# A minibinder for an L7Ae-family protein, substitution by substitution

A phenylalanine sits on a helix at the heart of our site, with a lysine one turn along and a leucine and an asparagine on a neighbouring helix. The target is a ribosomal protein L7Ae/L30e/S12e/Gadd45 domain-containing protein from Bacillota, and our binder has 67 residues.

Here is the target: MIISVKESNRINTLVGFSIKSRQVLIGSDAILNGKNSSAIGVILIDKNLSYNTQKKLNKLETKNCRLWILSNWEDLKVIKKGVKVISILKGNLCDAIIKTFLEEEYAGSKNDK

And here is the starting binder: NFFYEESPYEEKLYRELYRLLQELGRARRRGDRRAARRLKRKIREVADKAKNDPYFREVVEYFLAAQ

Every structure and every effect of a sequence change is computed rather than measured. Each variant is made from the running best and compared with it, and all substitutions are in the binder.

## F56M

Introduced into the binder, F56M gives an improved predicted affinity. On helix 3, the phenylalanine rests against the target's F17, and so does the methionine. A flexible side chain may settle more easily beside that ring, though the contacts show no difference. We carry F56M forward.

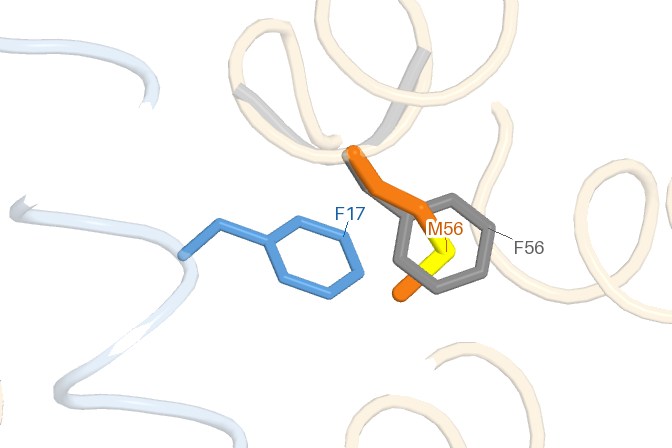
F56M beside the target's F17, with the old side chain gray, the new one orange and target residues blue. In every panel, a dashed line is a polar contact in that particular model; the discussion ignores those that don't recur across predictions.

## F2Y/Q67M

The binder bearing F2Y/Q67M is predicted to engage the target less tightly than the running best does. In the N-terminal loop, F2 lies against the target's V78, whereas tyrosine only grazes V78 and I79. Neither residue at position 67 holds a contact. The loosened nonpolar contact is a possible cause, but we cannot separate the two substitutions.

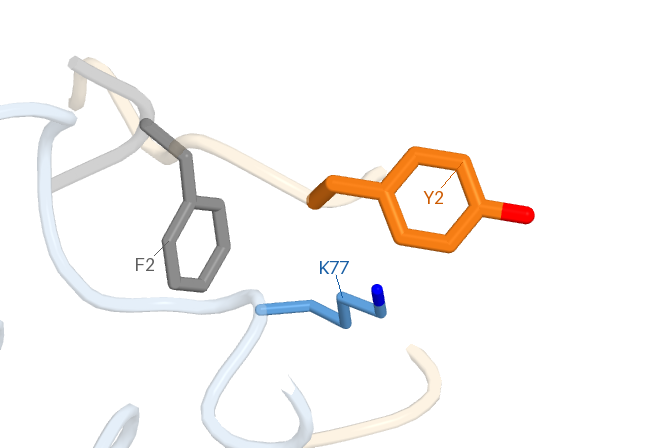
F2Y near the target's K77, with the old binder laid onto the new pose.

## Y4F

Under Y4F, the modelled affinity hardly moves. Here the loop tyrosine has no lasting partner, while phenylalanine reaches the target's K20. Elsewhere, the binder's L21 leaves the target's F17, so a gain may offset a loss. We keep the tyrosine.

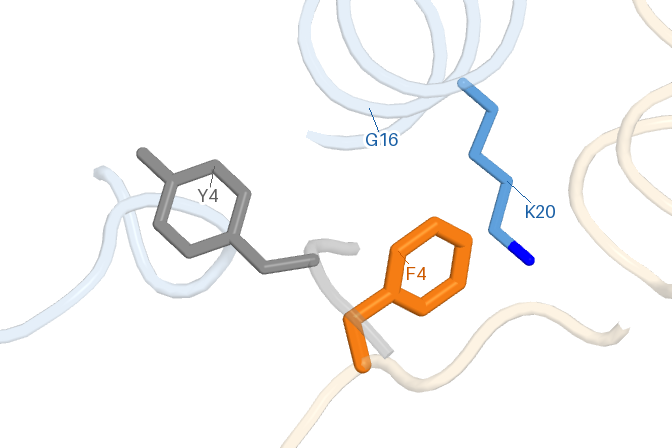
Y4F with the target's G16 and K20, the old binder laid onto the new pose.

## Y18E

For Y18E, the predicted affinity is compromised. From helix 1, the tyrosine spans the target's S21, Q23 and L93. Glutamate keeps the two polar neighbours but loses the leucine, and the binder's L21 again leaves the target's F17. A short, charged side chain probably makes a poor cover for L93.

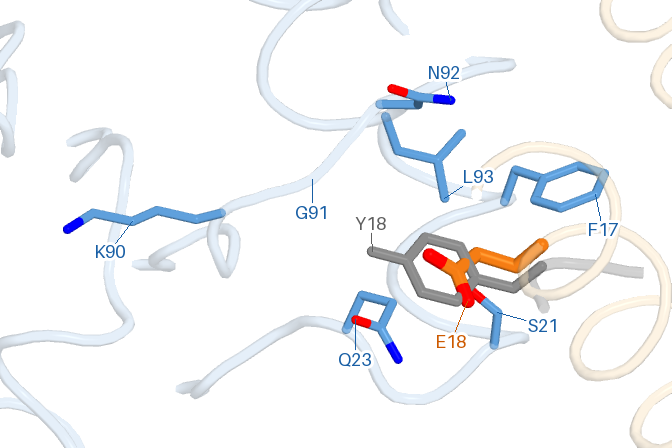
Y18E among target residues including S21, Q23 and L93.

## E10Q

With E10Q in place, predicted binding stays level. Neither side chain at this helix 1 position touches the target consistently. The binder's E6 gains a salt bridge to the target's K20, while the binder's L21 loses the target's F17. The charge seems dispensable in this background, and we leave E10 as it is.

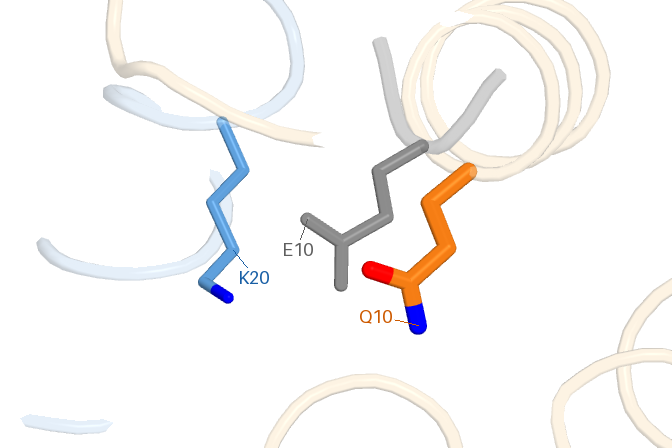
E10Q near the target's K20.

## Q22E

Carrying Q22E, the modelled complex appears more stable than the running best. Both side chains lie along the target's G91 and N92 and hydrogen-bond to N92, including its backbone. The only loss is between the binder's M56 and the target's F17. The contacts do not explain the gain, though a carboxylate may accept those hydrogen bonds more strongly. Q22E joins the running best.

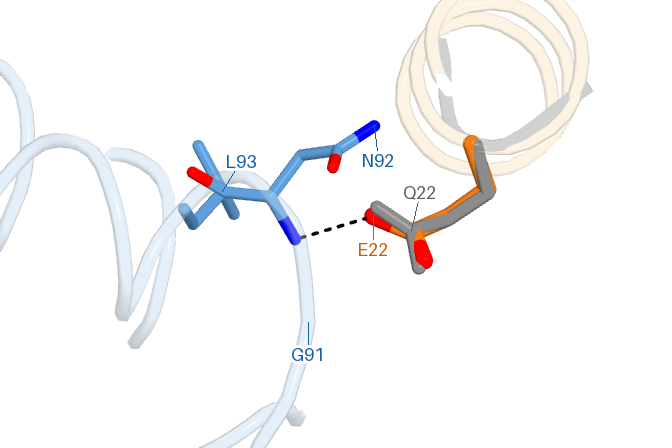
Q22E beside the target's G91, N92 and L93.

## F3E/Y18W

Introduced together, F3E/Y18W leave the predicted affinity essentially conserved. Glutamate gives up the contacts that F3 makes with the target's G16, K20 and V78. Tryptophan still covers the target's S21, Q23 and L93, without the tyrosine's hydrogen bond to Q23, and the binder's V59 picks up the target's L14. Both substitutions may be tolerated, or their effects may cancel. Neither is kept.

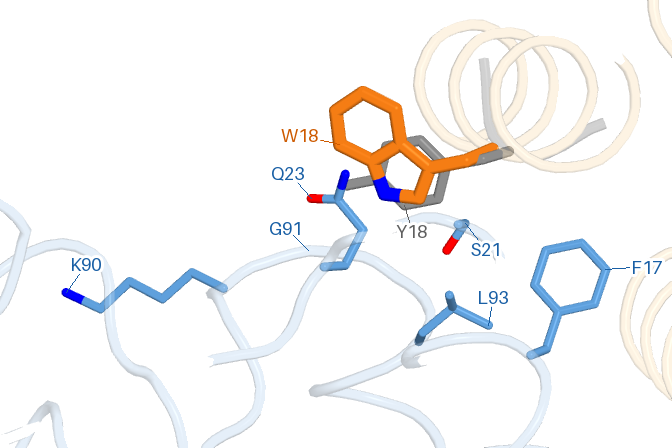
Y18W among target residues including S21, Q23 and L93.

## E6M

The binder bearing E6M is expected to engage the target more tightly than the running best does. Like the glutamate, this loop methionine leans on the target's K20, but now the binder's E10 forms a salt bridge with that lysine. Plausibly, methionine suits the lysine's hydrocarbon stem and leaves its charged tip to E10. We keep E6M.

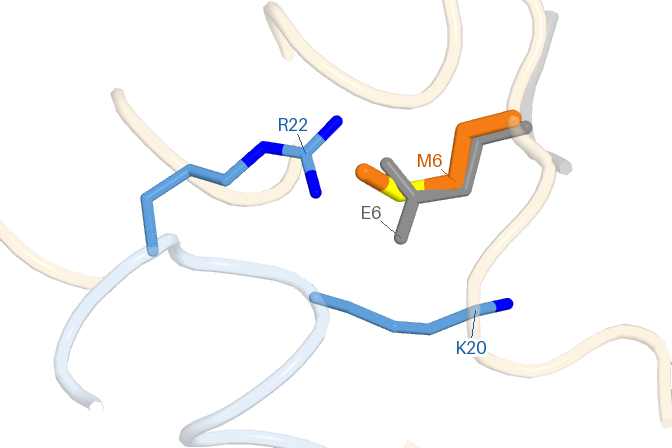
E6M with the target's K20 and R22.

## Y4F in the new background

Under Y4F, the computed affinity again barely shifts. By now the tyrosine nestles against the target's I19, I26 and K80 and hydrogen-bonds to the K80 backbone. Phenylalanine holds none of this, but the binder's F2 and F3 find the target's V78 and I26, respectively. The loop seems able to trade one set of contacts for another. Y4 stays.

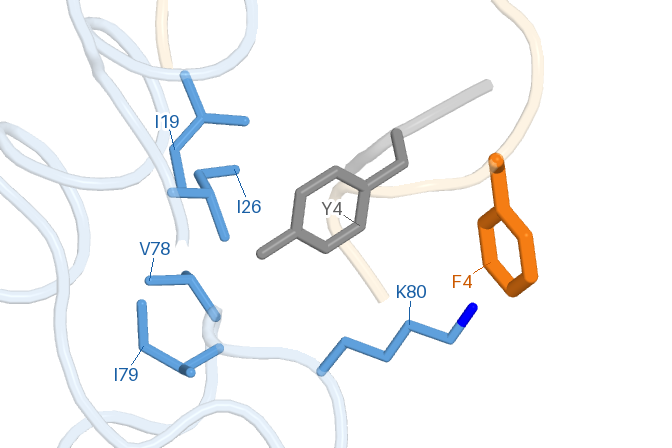
Y4F among target residues including I19, I26 and K80.

## M6Q/Y14I

For M6Q/Y14I, the predicted affinity is severely compromised. Glutamine only brushes the target's K20, while isoleucine, on helix 1, retains the tyrosine's neighbours on the target: F17, K20 and S21. The binder's D53 replaces E10 as the salt-bridge partner of K20, and the binder's Y4 lets go of the target's K80. Poorer cover around K20 may be responsible, but neither substitution can be singled out.

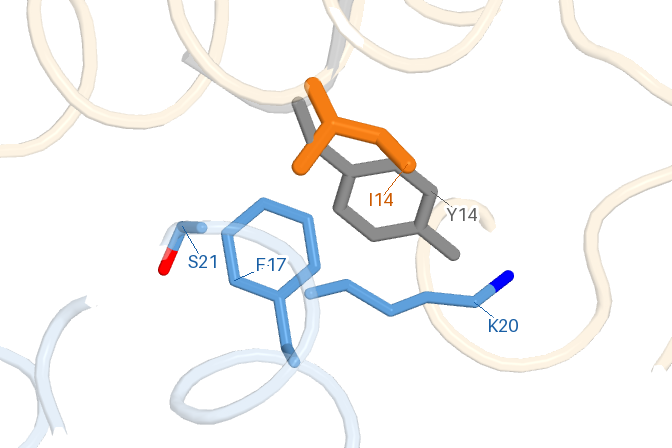
Y14I against the target's F17, K20 and S21.

## E58N

With E58N in place, modelled binding holds steady. On helix 3, the glutamate touches and hydrogen-bonds to the target's T13, which the shorter asparagine scarcely reaches. The binder's N1 meanwhile meets the target's K80. The hydrogen bond appears to contribute little, and the running best stands.

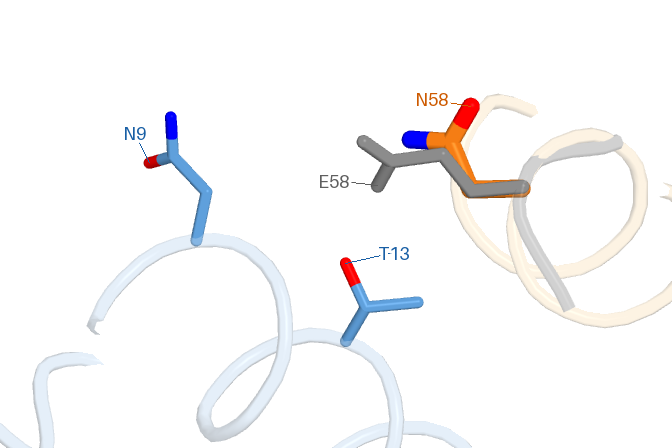
E58N near the target's N9 and T13.

## F63S

Carrying F63S, the predicted complex appears far less stable than the running best. This helix 3 phenylalanine fits against the target's N92, L93 and A96, whereas serine merely skims F17 and L93. The binder's Y62 also loses the target's A96. New contacts from the binder's Y18 to the target's F17, and from Y62 to the target's T13, do not compensate. A small polar residue probably leaves this largely nonpolar patch unfilled.

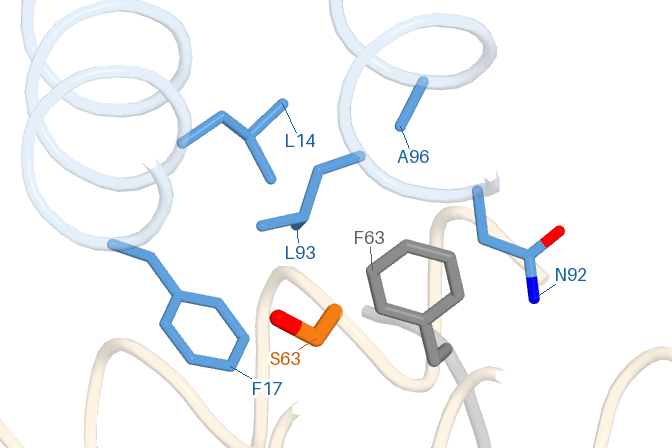
F63S among the target's L14, F17, N92, L93 and A96.

## D53T

Introduced into the binder, D53T gives a much poorer predicted affinity. The aspartate has no regular partner on the target, yet the variant cannot be placed reliably at all, so contacts offer no explanation. Position 53 lies in the loop just before helix 3. Aspartate often caps the start of a helix, and threonine may serve this particular turn less well.

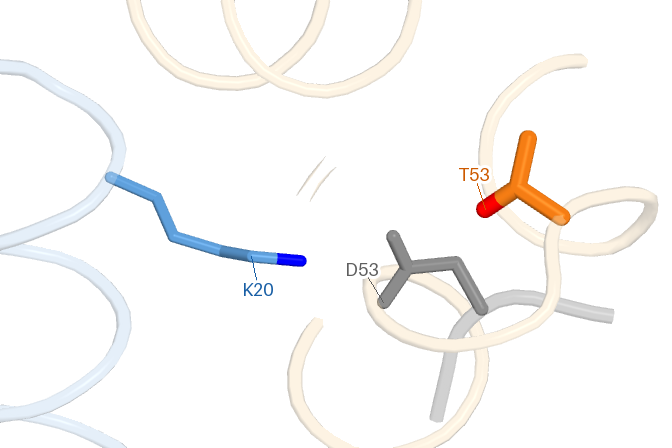
D53T and the target's K20, with the variant laid onto the earlier design's pose.

## G25S

The binder bearing G25S is predicted to hold the target less tightly than the running best does. On helix 1, the glycine is just within reach of the target's N92. Serine adds a hydrogen bond to it, but the binder's E22 loses the target's G91. Even a small side chain may crowd this close approach, costing more than its hydrogen bond returns.

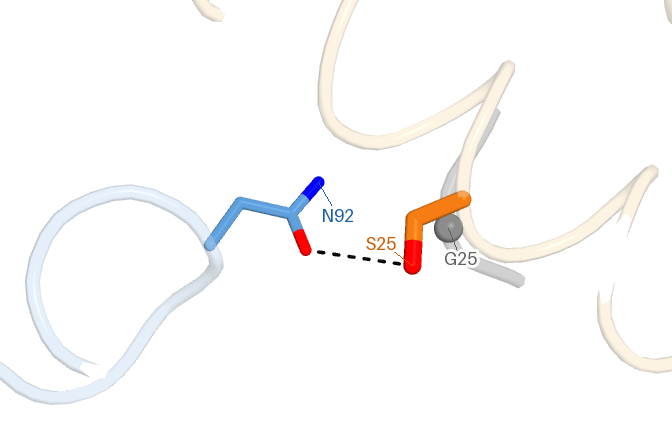
G25S beside the target's N92.

## F3A

Under F3A, the predicted affinity stays about where it is. The ring's contacts with the target's G16, K20 and V78 shrink to a faint touch on K20. With this substitution tested alone, we can infer that the ring adds little, however well placed it looks. The running best is unchanged.

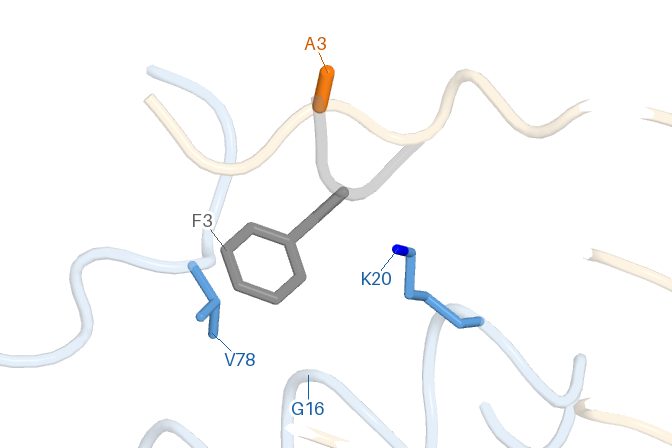
F3A with the target's G16, K20 and V78.

## M6Y

For M6Y, the expected affinity is compromised. Tyrosine still meets the target's K20, but the salt bridge from the binder's E10 disappears, and a new contact between the binder's R15 and the target's S21 does not make up for it. A rigid ring may leave less room for that salt bridge than methionine does.

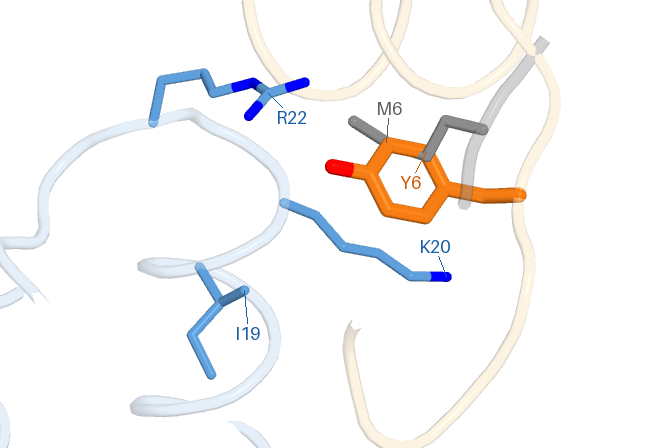
M6Y with the target's I19, K20 and R22.

## F3E/L17Y

With F3E/L17Y in place, predicted binding falls sharply. Beforehand, the binder's F3 touches the target's G16, K20 and V78, and its L17, on helix 1, rests on the target's F17. Afterwards, no dependable arrangement of the complex emerges. Since position 3 has tolerated alanine, and glutamate alongside Y18W, suspicion falls on a bulky tyrosine crowding F17. Still, L17Y is not tested alone.

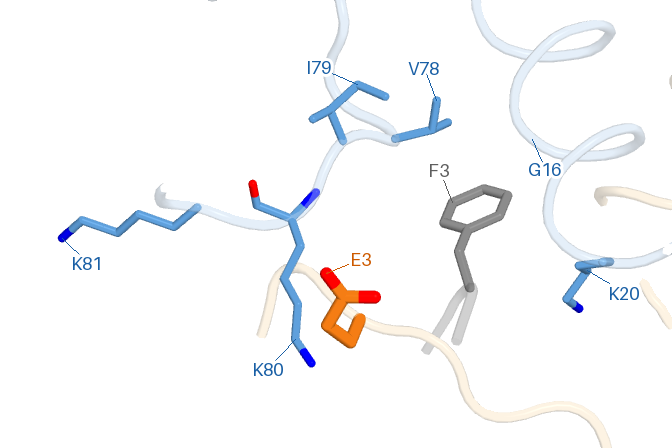
F3E near target residues including G16, K20 and V78, with the variant laid onto the earlier design's pose.

## F3M/P54K

Carrying F3M/P54K, the computed complex appears more stable than the running best. Methionine exchanges the ring's contacts for a light touch on the target's I19, and the binder's Y4 loses its hydrogen bond to the target's K80 backbone. At the start of helix 3, neither proline nor lysine engages the target. These contacts do not account for the gain, and we cannot assign it to either substitution. We keep both.

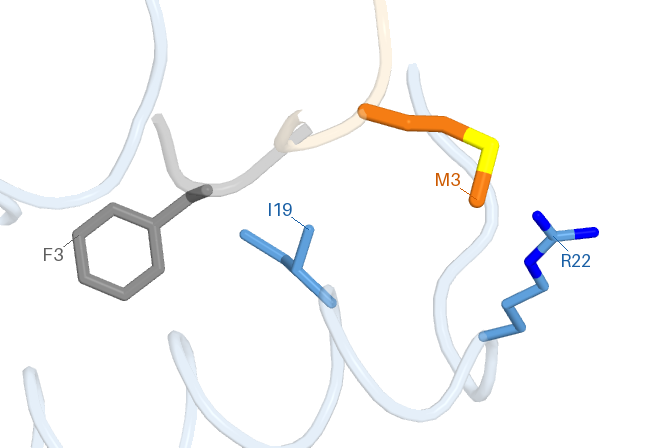
F3M with the target's I19 and R22, the old binder laid onto the new pose.

## What this target wants

The best design overall carries F3M/E6M/Q22E/P54K/F56M. It is predicted to bind far better than the starting design, and its interface is modelled with confidence.

Here is its sequence: NFMYEMSPYEEKLYRELYRLLEELGRARRRGDRRAARRLKRKIREVADKAKNDKYMREVVEYFLAAQ

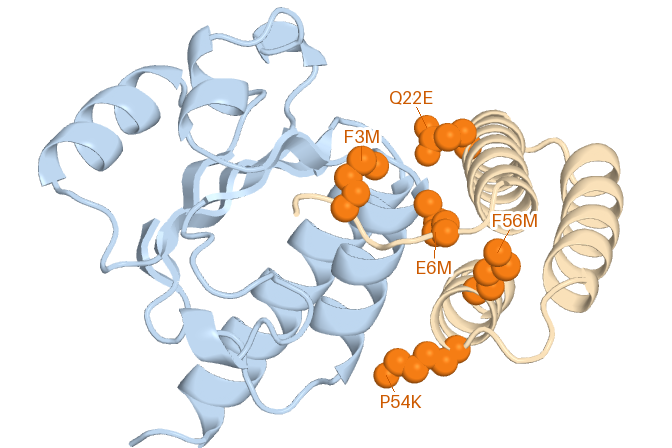
The whole final complex, with the target pale blue, the binder pale orange and side chains that differ from the start as orange spheres.

The predictions favor nonpolar cover for the target's F17 and L93. The binder's Y14, L17, L21 and V59 surround F17, while its Y18 and F63 cover L93, and its Y62 and F63 meet the target's A96. Large aromatic side chains are favored at binder positions 18 and 63, where glutamate and serine, respectively, do poorly. Y14 and L17 are prudent to retain, though the evidence comes only from paired substitutions.

Around this core, the predictions favor methionine at binder position 6 against the target's K20, with the binder's E10 nearby to pair with the charge. At the target's G91 and N92, they favor glutamate at binder position 22 and glycine at 25. Methionine is also preferred to phenylalanine at binder position 56, although it loses its direct contact along the way.

Binder positions 3, 4 and 58 look more forgiving. The predictions argue against tyrosine at 6, serine at 25 even with its extra hydrogen bond, and threonine at 53, a position that seems to matter without any lasting contact of its own.